Researcher: The target is ribosome-binding factor A from Bacteroidota: MGIRQEKFAKQIQRDLGDLFQQNRQKWLGGEFVTISGVKATPDLGLAKIYISVINVTGRKTVMENLELFGKEIRMELAKKLRHEVRKVPELAFYEDDSLDYVSKMDKIFEELNKKQDPKEE

The starting minibinder is: QSEAAELLRRAMRLIQTFAAQVKSGAGRREIERTYREAERTIEQLARAIEDPEEAERIERKLRRMLDDIRRAANQ

Predicted starting complex, target first:
């Protein structure tokens, strides 16, 4: 990613992070979310937003709400960016599962404990 | 089952507990205690991860999660 794309992505991460704080109830169903990263395409027409949802049980709600409010989210971001960029990107939201290692290990242990039967390997 | 995996599990549980406390309006002392314990656990985790690039990446991500929740508590 070039220097212009990196600066653009950092600006989006900051501004969108602030917007998520201001709109957590409406846009995120009250769930806590961290923007793990932003990657912009070379033409700056698309920003890929990587989302970490703190509470695992809230992931579905967050991703559904981001889809539902996607246009509003982009419009509010556009207001923050209007004097700094020529073009406001389309937004694509992706779940960052890089920390799911803990959740996967917990699920494996929980499945083993539920059975409490050495027949399962 | 490594020390790092256990510390990551503990750090994530502390972050989730912190989030629940902030969401429910728990007392200031309780919230601060959980925040400090989460910070200490993240530091321990970073030292336990052998690959320094992985350690930095995971620590940065967890600190960002913790800080985002703290920002909400201060609003």
């Amino acid at each position: 990613m070039g220097i212009r794309q990196e600066k653009f992505a950092k600006q989006i991460q900051r501004d969108l992070g602030d917007l998520f704080q201001q709109n957590r109830q409406k846009w995120l169903g009250g769930e806590f979310v961290t923007i793990s990263g932003v990657k912009a395409t070379p033409d700056l027409g698309l920003a890929k937003i990587y989302i970490s949802v703190i509470n695992v049980t809230g992931r579905k709600t967050v991703m559904e709400n981001l889809e539902l409010f996607g246009k509003e989210i982009r419009m509010e971001l556009a207001k923050k960016l209007r004097h700094e960029v020529r073009k406001v990107p389309e937004l694509a939201f992706y779940e960052d599962d890089s920390l799911d290692y803990v959740s996967k290990m917990d699920k494996i242990f929980e499945e083993l404990n539920k059975k409490q039967d050495p027949k399962e390997e | 089952q490594s020390e790092a995996a256990e510390l990551l599990r503990r750090a994530m549980r502390l972050i989730q507990t912190f989030a629940a406390q902030v969401k429910s309006g728990a007392g200031r002392r309780e919230i601060e205690r959980t925040y400090r314990e989460a910070e200490r656990t993240i530091e321990q985790l970073a030292r336990a991860i052998e690959d320094p690039e992985e350690a930095e990446r995971i620590e940065r991500k967890l600190r960002r999660m913790l800080d985002d929740i703290r920002r909400a508590a201060n609003q």

Where do they meet?

Modeller: Every structure and outcome here is computed, and none is measured. Binder helices 1 and 3 cover target strands bearing Phe32, Thr34 and Ile54. Target helices add Asp18 and Gln21 in one area, and Leu99, Val102 and Asp106 in another. Each design is built on, and compared with, the best so far: the incumbent.

Researcher: What happens with binder aspartate 68 to asparagine and arginine 71 to lysine?

Modeller: The modelled interaction gets much weaker. On helix 3, Asn68 keeps the backbone hydrogen bond to target Gln21 but loses the bond to target Thr34. Lys71, though still positive, drops the salt bridge to target Asp18. Even conservative swaps seem to upset this polar geometry.

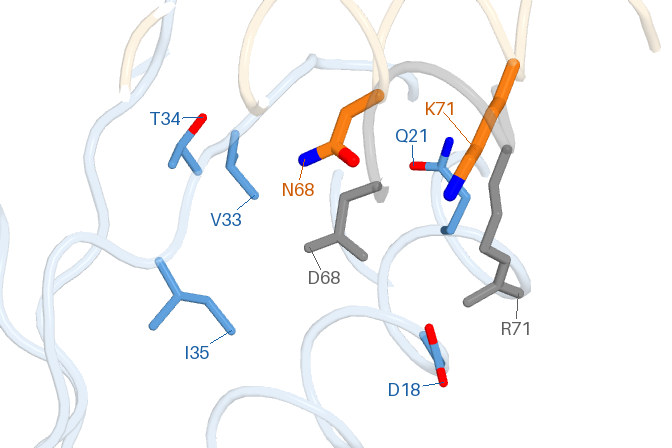
Aspartate 68 to asparagine and arginine 71 to lysine, with old side chains gray, new ones orange, and target residues including Asp18, Gln21 and Thr34 blue. Only one of the repeated predictions is pictured each time, with dashes for its possible hydrogen bonds; a bond that most other predictions lack is treated as absent in the text.

Researcher: And glutamine 1 to asparagine with arginine 57 to aspartate?

Modeller: It ranks about the same, so the starting design stays. Neither position, at the binder's tip or on helix 3, holds a steady target contact before or after.

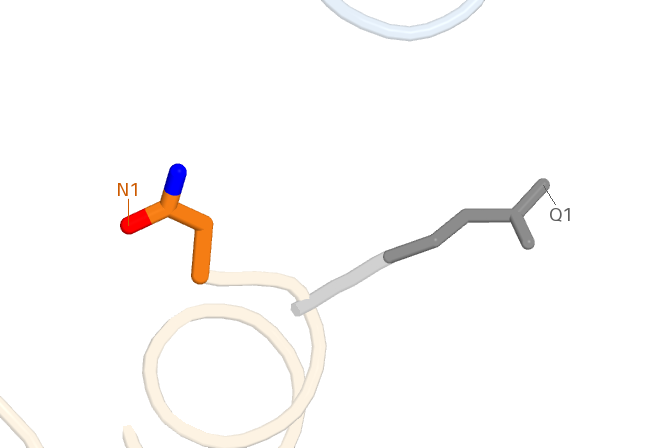
Glutamine 1 to asparagine, with the old binder overlaid on the new pose and no target residue close enough to draw.

Researcher: What about arginine 64 to methionine and methionine 65 to glutamine?

Modeller: Predicted binding is essentially unchanged, and neither is kept. On helix 3, Met64 rests against target Thr34 as arginine did. Gln65 keeps target Ile54 and gains a hydrogen bond to target Ser52, but leaves Thr34 and Leu99, perhaps an even trade.

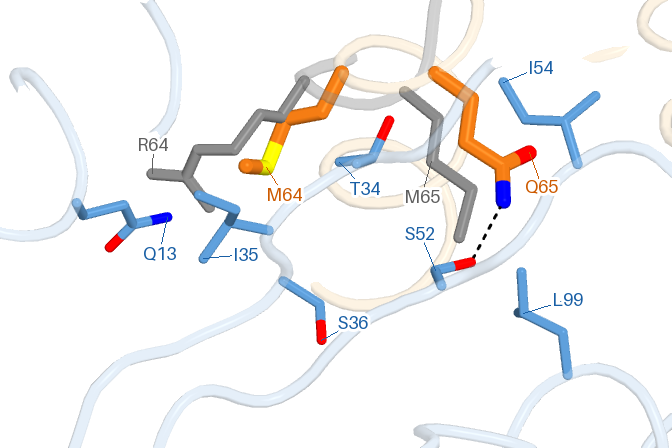
Arginine 64 to methionine and methionine 65 to glutamine, near target Thr34, Ser52 and Ile54.

Researcher: Glutamine 1 to serine and leucine 8 to valine?

Modeller: This pair is expected to help, and the design becomes the incumbent. Position 1 still has no lasting contact, while Val8 on helix 1 meets target Val102 as leucine did. The smaller side chain may fit more easily, but the contacts don't explain the gain.

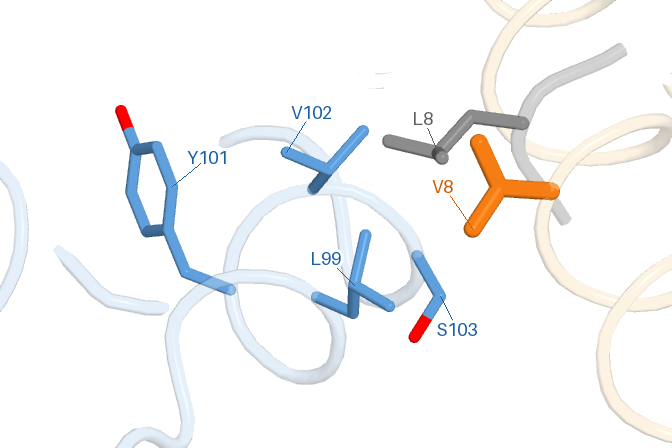
Leucine 8 to valine, near target Tyr101 and Val102.

Researcher: How about arginine 9 to methionine and methionine 12 to glutamate?

Modeller: That is expected to be a far weaker binder. On the incumbent's helix 1, Arg9 lies against target Ser103, and Met12 grazes target Ile54 and Leu99. The new design cannot be placed reliably on the target, so blaming a charge beside those hydrophobic residues is only an inference.

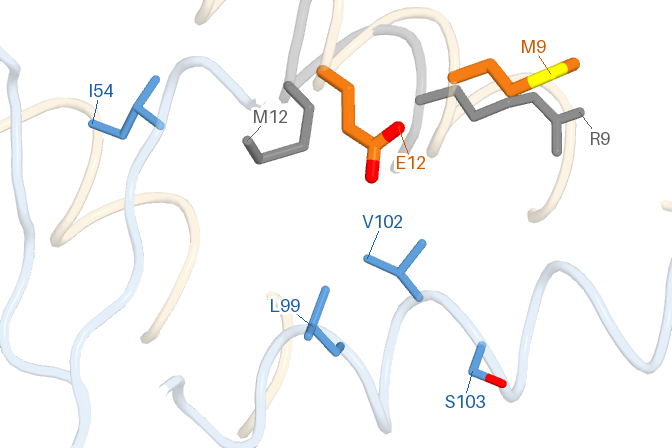
Arginine 9 to methionine and methionine 12 to glutamate, with target Ile54, Leu99 and Ser103.

Researcher: Lysine 61 to leucine, together with arginine 64 to methionine?

Modeller: The modelled interaction gets stronger, and both swaps carry forward. On helix 3, Leu61 gives up lysine's salt bridge to target Asp96 and hydrogen bond to Ser98, keeping target Leu99 and adding Ser36. Met64 touches target Ser36 as well as Thr34. Nonpolar packing may suit this patch better than charge, though neither swap appears alone.

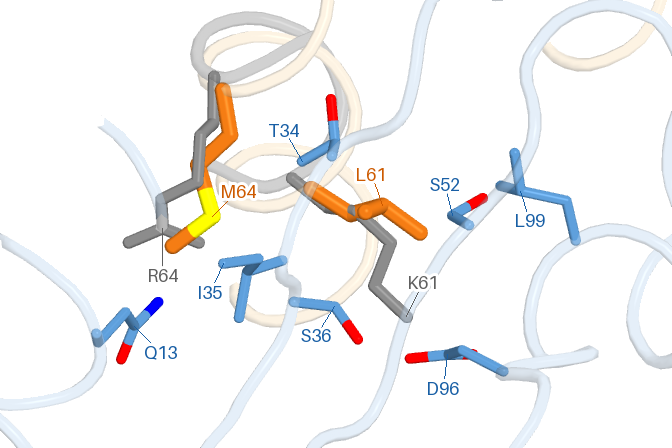
Lysine 61 to leucine and arginine 64 to methionine, near target Thr34, Ser36, Asp96 and Leu99.

Researcher: What do alanine 5 to serine and glutamate 54 to alanine do?

Modeller: The ranking hardly moves, so the incumbent stands. Ser5 on helix 1 turns simple contact with target Asp106 into a hydrogen bond and reaches target Val102. Ala54 on helix 3 settles against target Tyr101, which glutamate only skimmed. These added contacts bring no evident benefit.

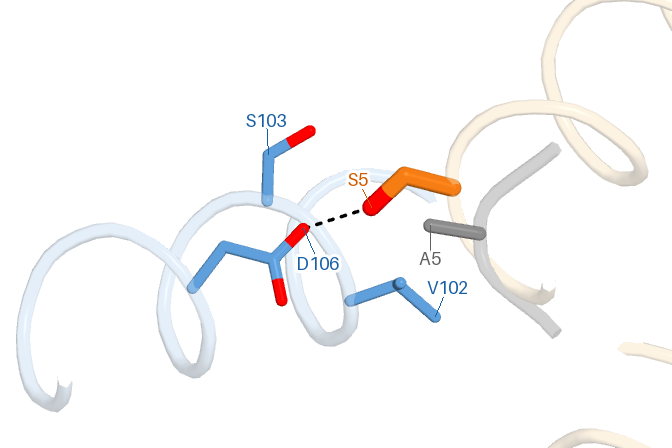
Alanine 5 to serine, near target Val102 and Asp106.

Researcher: Serine 2 to glutamate with arginine 9 to tyrosine?

Modeller: Together they are predicted to weaken binding. Glu2 loses serine's faint contact with target Asp106. Tyr9 trades arginine's light touch on target Ser103 and Asp106 for packing against Val102, Met105 and Phe109. Making the binder more negative near target Asp106 may outweigh that packing.

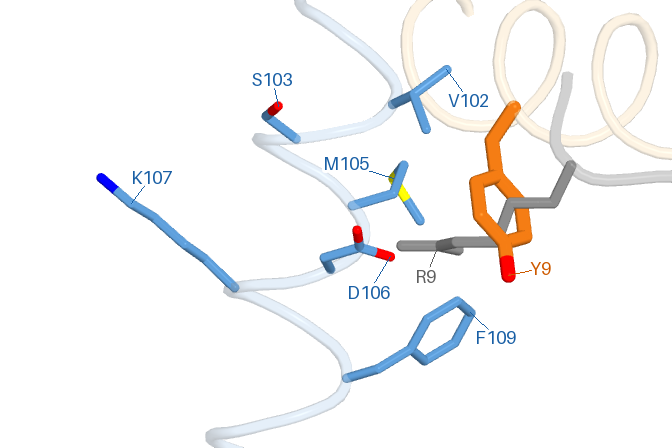
Arginine 9 to tyrosine, near target Val102, Met105, Asp106 and Phe109.

Researcher: And arginine 9 to methionine with arginine 71 to methionine?

Modeller: The design ranks lower. Met9 sits against target Ser103, and Met71 retains contact with target Gln21. An uncharged side chain cannot keep the salt bridge to target Asp18, a plausible cause of the decline.

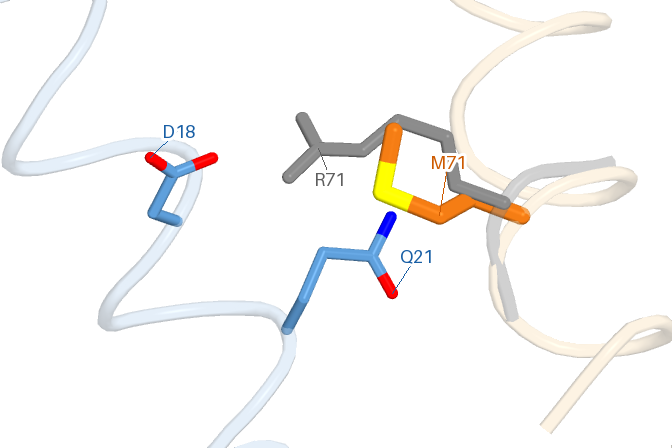
Arginine 71 to methionine, beside target Asp18 and Gln21.

Researcher: What about arginine 9 to phenylalanine and methionine 64 to serine?

Modeller: Those swaps are expected to hurt. Phe9, like arginine, only brushes the target helix. Ser64 loses target Ser36 and scarcely reaches Thr34, suggesting that position 64 needs some length.

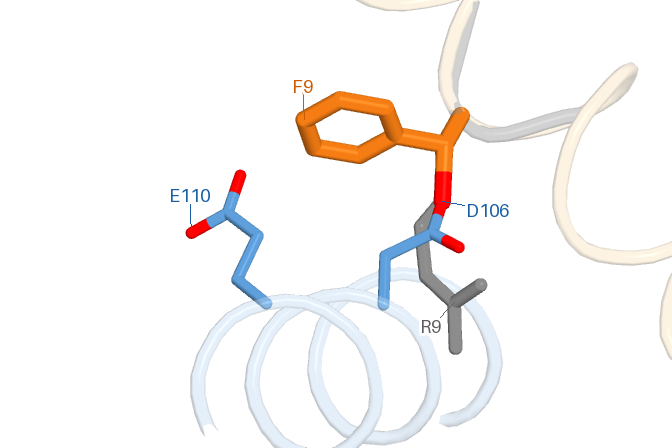
Arginine 9 to phenylalanine, near target Asp106 and Glu110, with the old binder overlaid on the new pose.

Researcher: Lysine 23 to arginine and methionine 65 to phenylalanine?

Modeller: They are predicted to weaken binding sharply. On helix 1, Arg23 stays near the like charge of target Arg24 while losing lysine's contacts with target Gly30 and Phe32. Phe65 spreads across the target's strands and leaves its Leu99. Binder Gln16 and Asp68 lose their hydrogen bonds to target Ile54 and Gln21 respectively, so the bulky ring may be displacing the helices.

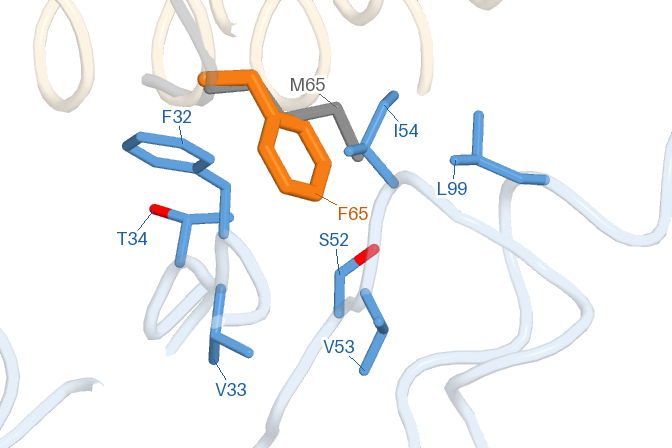
Methionine 65 to phenylalanine, near target Thr34, Ser52 and Ile54.

Researcher: How does methionine 65 to glutamine fare with isoleucine 69 to valine?

Modeller: This is expected to be a stronger binder, and it becomes the incumbent. Gln65 leaves target Leu99 but hydrogen bonds to target Ser52, this time keeping both Thr34 and Ile54. Val69, a helical turn along, holds target Phe32 and releases Ile54. Elsewhere, binder Val8 and Ile49 pick up target Tyr101. The earlier design with Gln65 made no difference, so any benefit may depend on its neighbours.

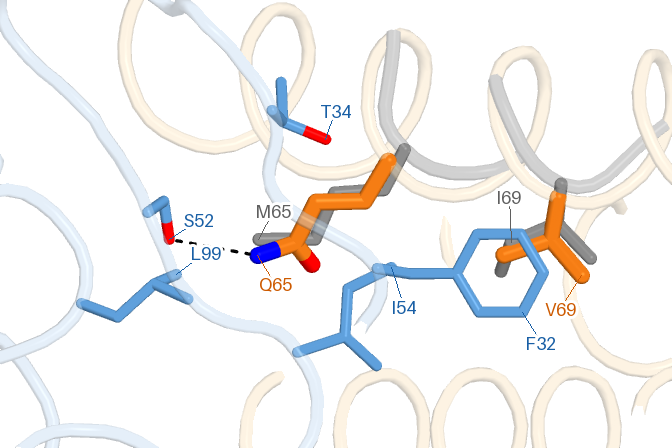
Methionine 65 to glutamine and isoleucine 69 to valine, near target Phe32, Ser52 and Ile54.

Researcher: Isoleucine 15 to leucine and glutamate 54 to lysine?

Modeller: The modelled interaction stays about level, and neither is adopted. Leu15 on helix 1 has a looser hold on target Ile54, and Lys54 leaves target Tyr101 to graze Val102. Binder Gln16 loses its hydrogen bond to the target backbone while binder Arg9 gains one, which may compensate.

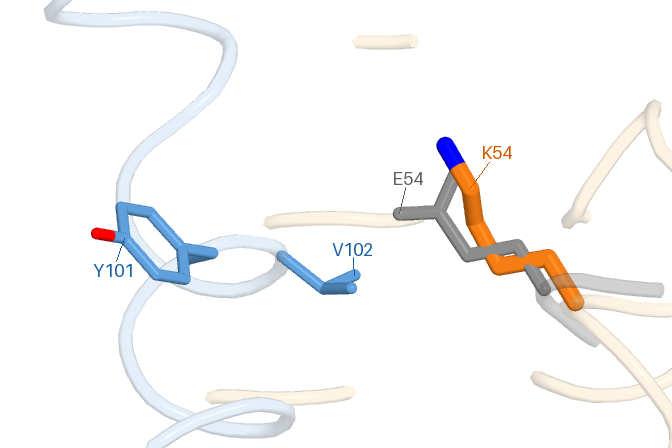
Glutamate 54 to lysine, near target Tyr101 and Val102.

Researcher: And alanine 4 to phenylalanine with arginine 71 to leucine?

Modeller: That design ranks far lower. On helix 1, Phe4 meets target Val102 where alanine met Tyr101, and binder Val8 and Ile49 also lose that tyrosine. Leu71 keeps target Gln21 but cannot pair with Asp18. The missing salt bridge is again a suspect, though the new ring may contribute.

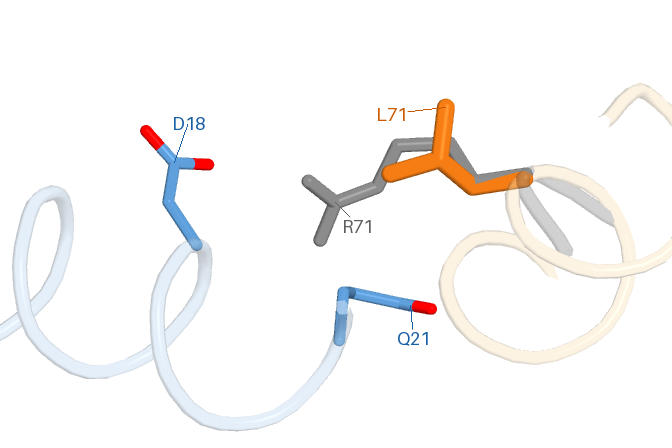
Arginine 71 to leucine, beside target Asp18 and Gln21.

Researcher: Valine 8 to alanine and aspartate 68 to glycine?

Modeller: The pair is expected to hurt badly. Ala8 loses target Tyr101 and hardly reaches Val102. Gly68 preserves the backbone bond to target Gln21 but has no side chain for Thr34. Glycine also tends to destabilize helices, which could add to the cost.

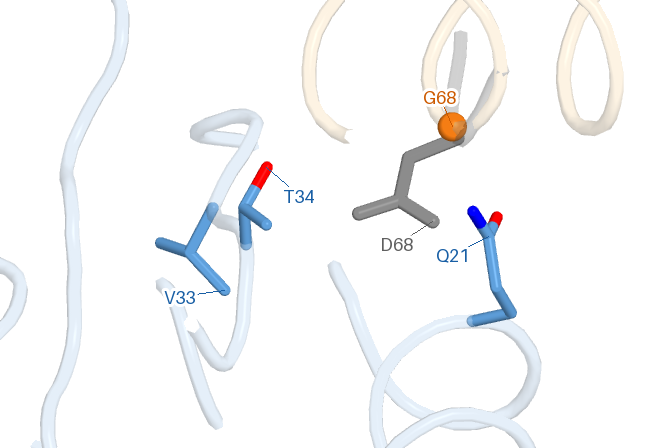
Aspartate 68 to glycine, near target Gln21, Val33 and Thr34.

Researcher: What about glutamate 54 to arginine and isoleucine 58 to threonine?

Modeller: Predicted binding is much the same, so the incumbent stays. Both helix 3 positions let go of target Tyr101. Arg54 instead lies along target Val102 and Met105, while Thr58 lightly touches target Leu99 and Val102. This edge seems to accept alternative packing.

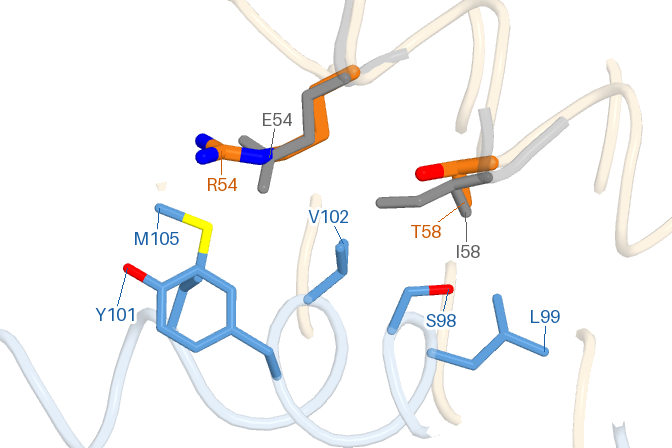
Glutamate 54 to arginine and isoleucine 58 to threonine, near target Tyr101, Val102 and Met105.

Researcher: Which design is best overall?

Modeller: The one carrying Ser1, Val8, Leu61, Met64, Gln65 and Val69, which ranks far higher than the start: SSEAAELVRRAMRLIQTFAAQVKSGAGRREIERTYREAERTIEQLARAIEDPEEAERIERLLRMQLDDVRRAANQ

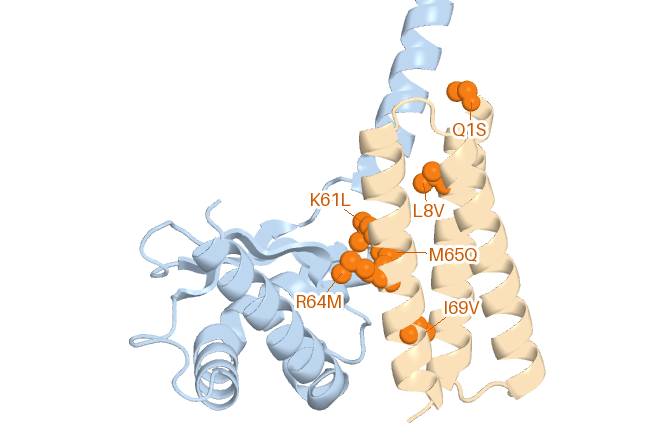
The final complex, with the target pale blue, the binder pale orange and side chains that differ from the start as orange spheres.

Researcher: So what does this target want from a binder?

Modeller: The swaps come in pairs, so individual preferences are inferences. The predictions favor binder Asp68 for hydrogen bonding to target Thr34 and Gln21, and Arg71 for the salt bridge to target Asp18. They also favor binder Arg9 near target Asp106. Every design replacing any of these ranks lower.

In the middle of the interface, they favor nonpolar Leu61 against target Leu99, a long Met64 across target Thr34 and Ser36, and polar Gln65 bonding to target Ser52, alongside compact Val69 on target Phe32. On helix 1, the best design has a modest hydrophobic Val8 against target Tyr101 and Val102, Met12 against target Leu99, and Gln16 bonded to the backbone of target Ile54.

Binder position 54 tolerates varied side chains. The predictions argue against a negative charge at 12, aromatic bulk at 4 or 65, and very small side chains at 8, 64 or 68.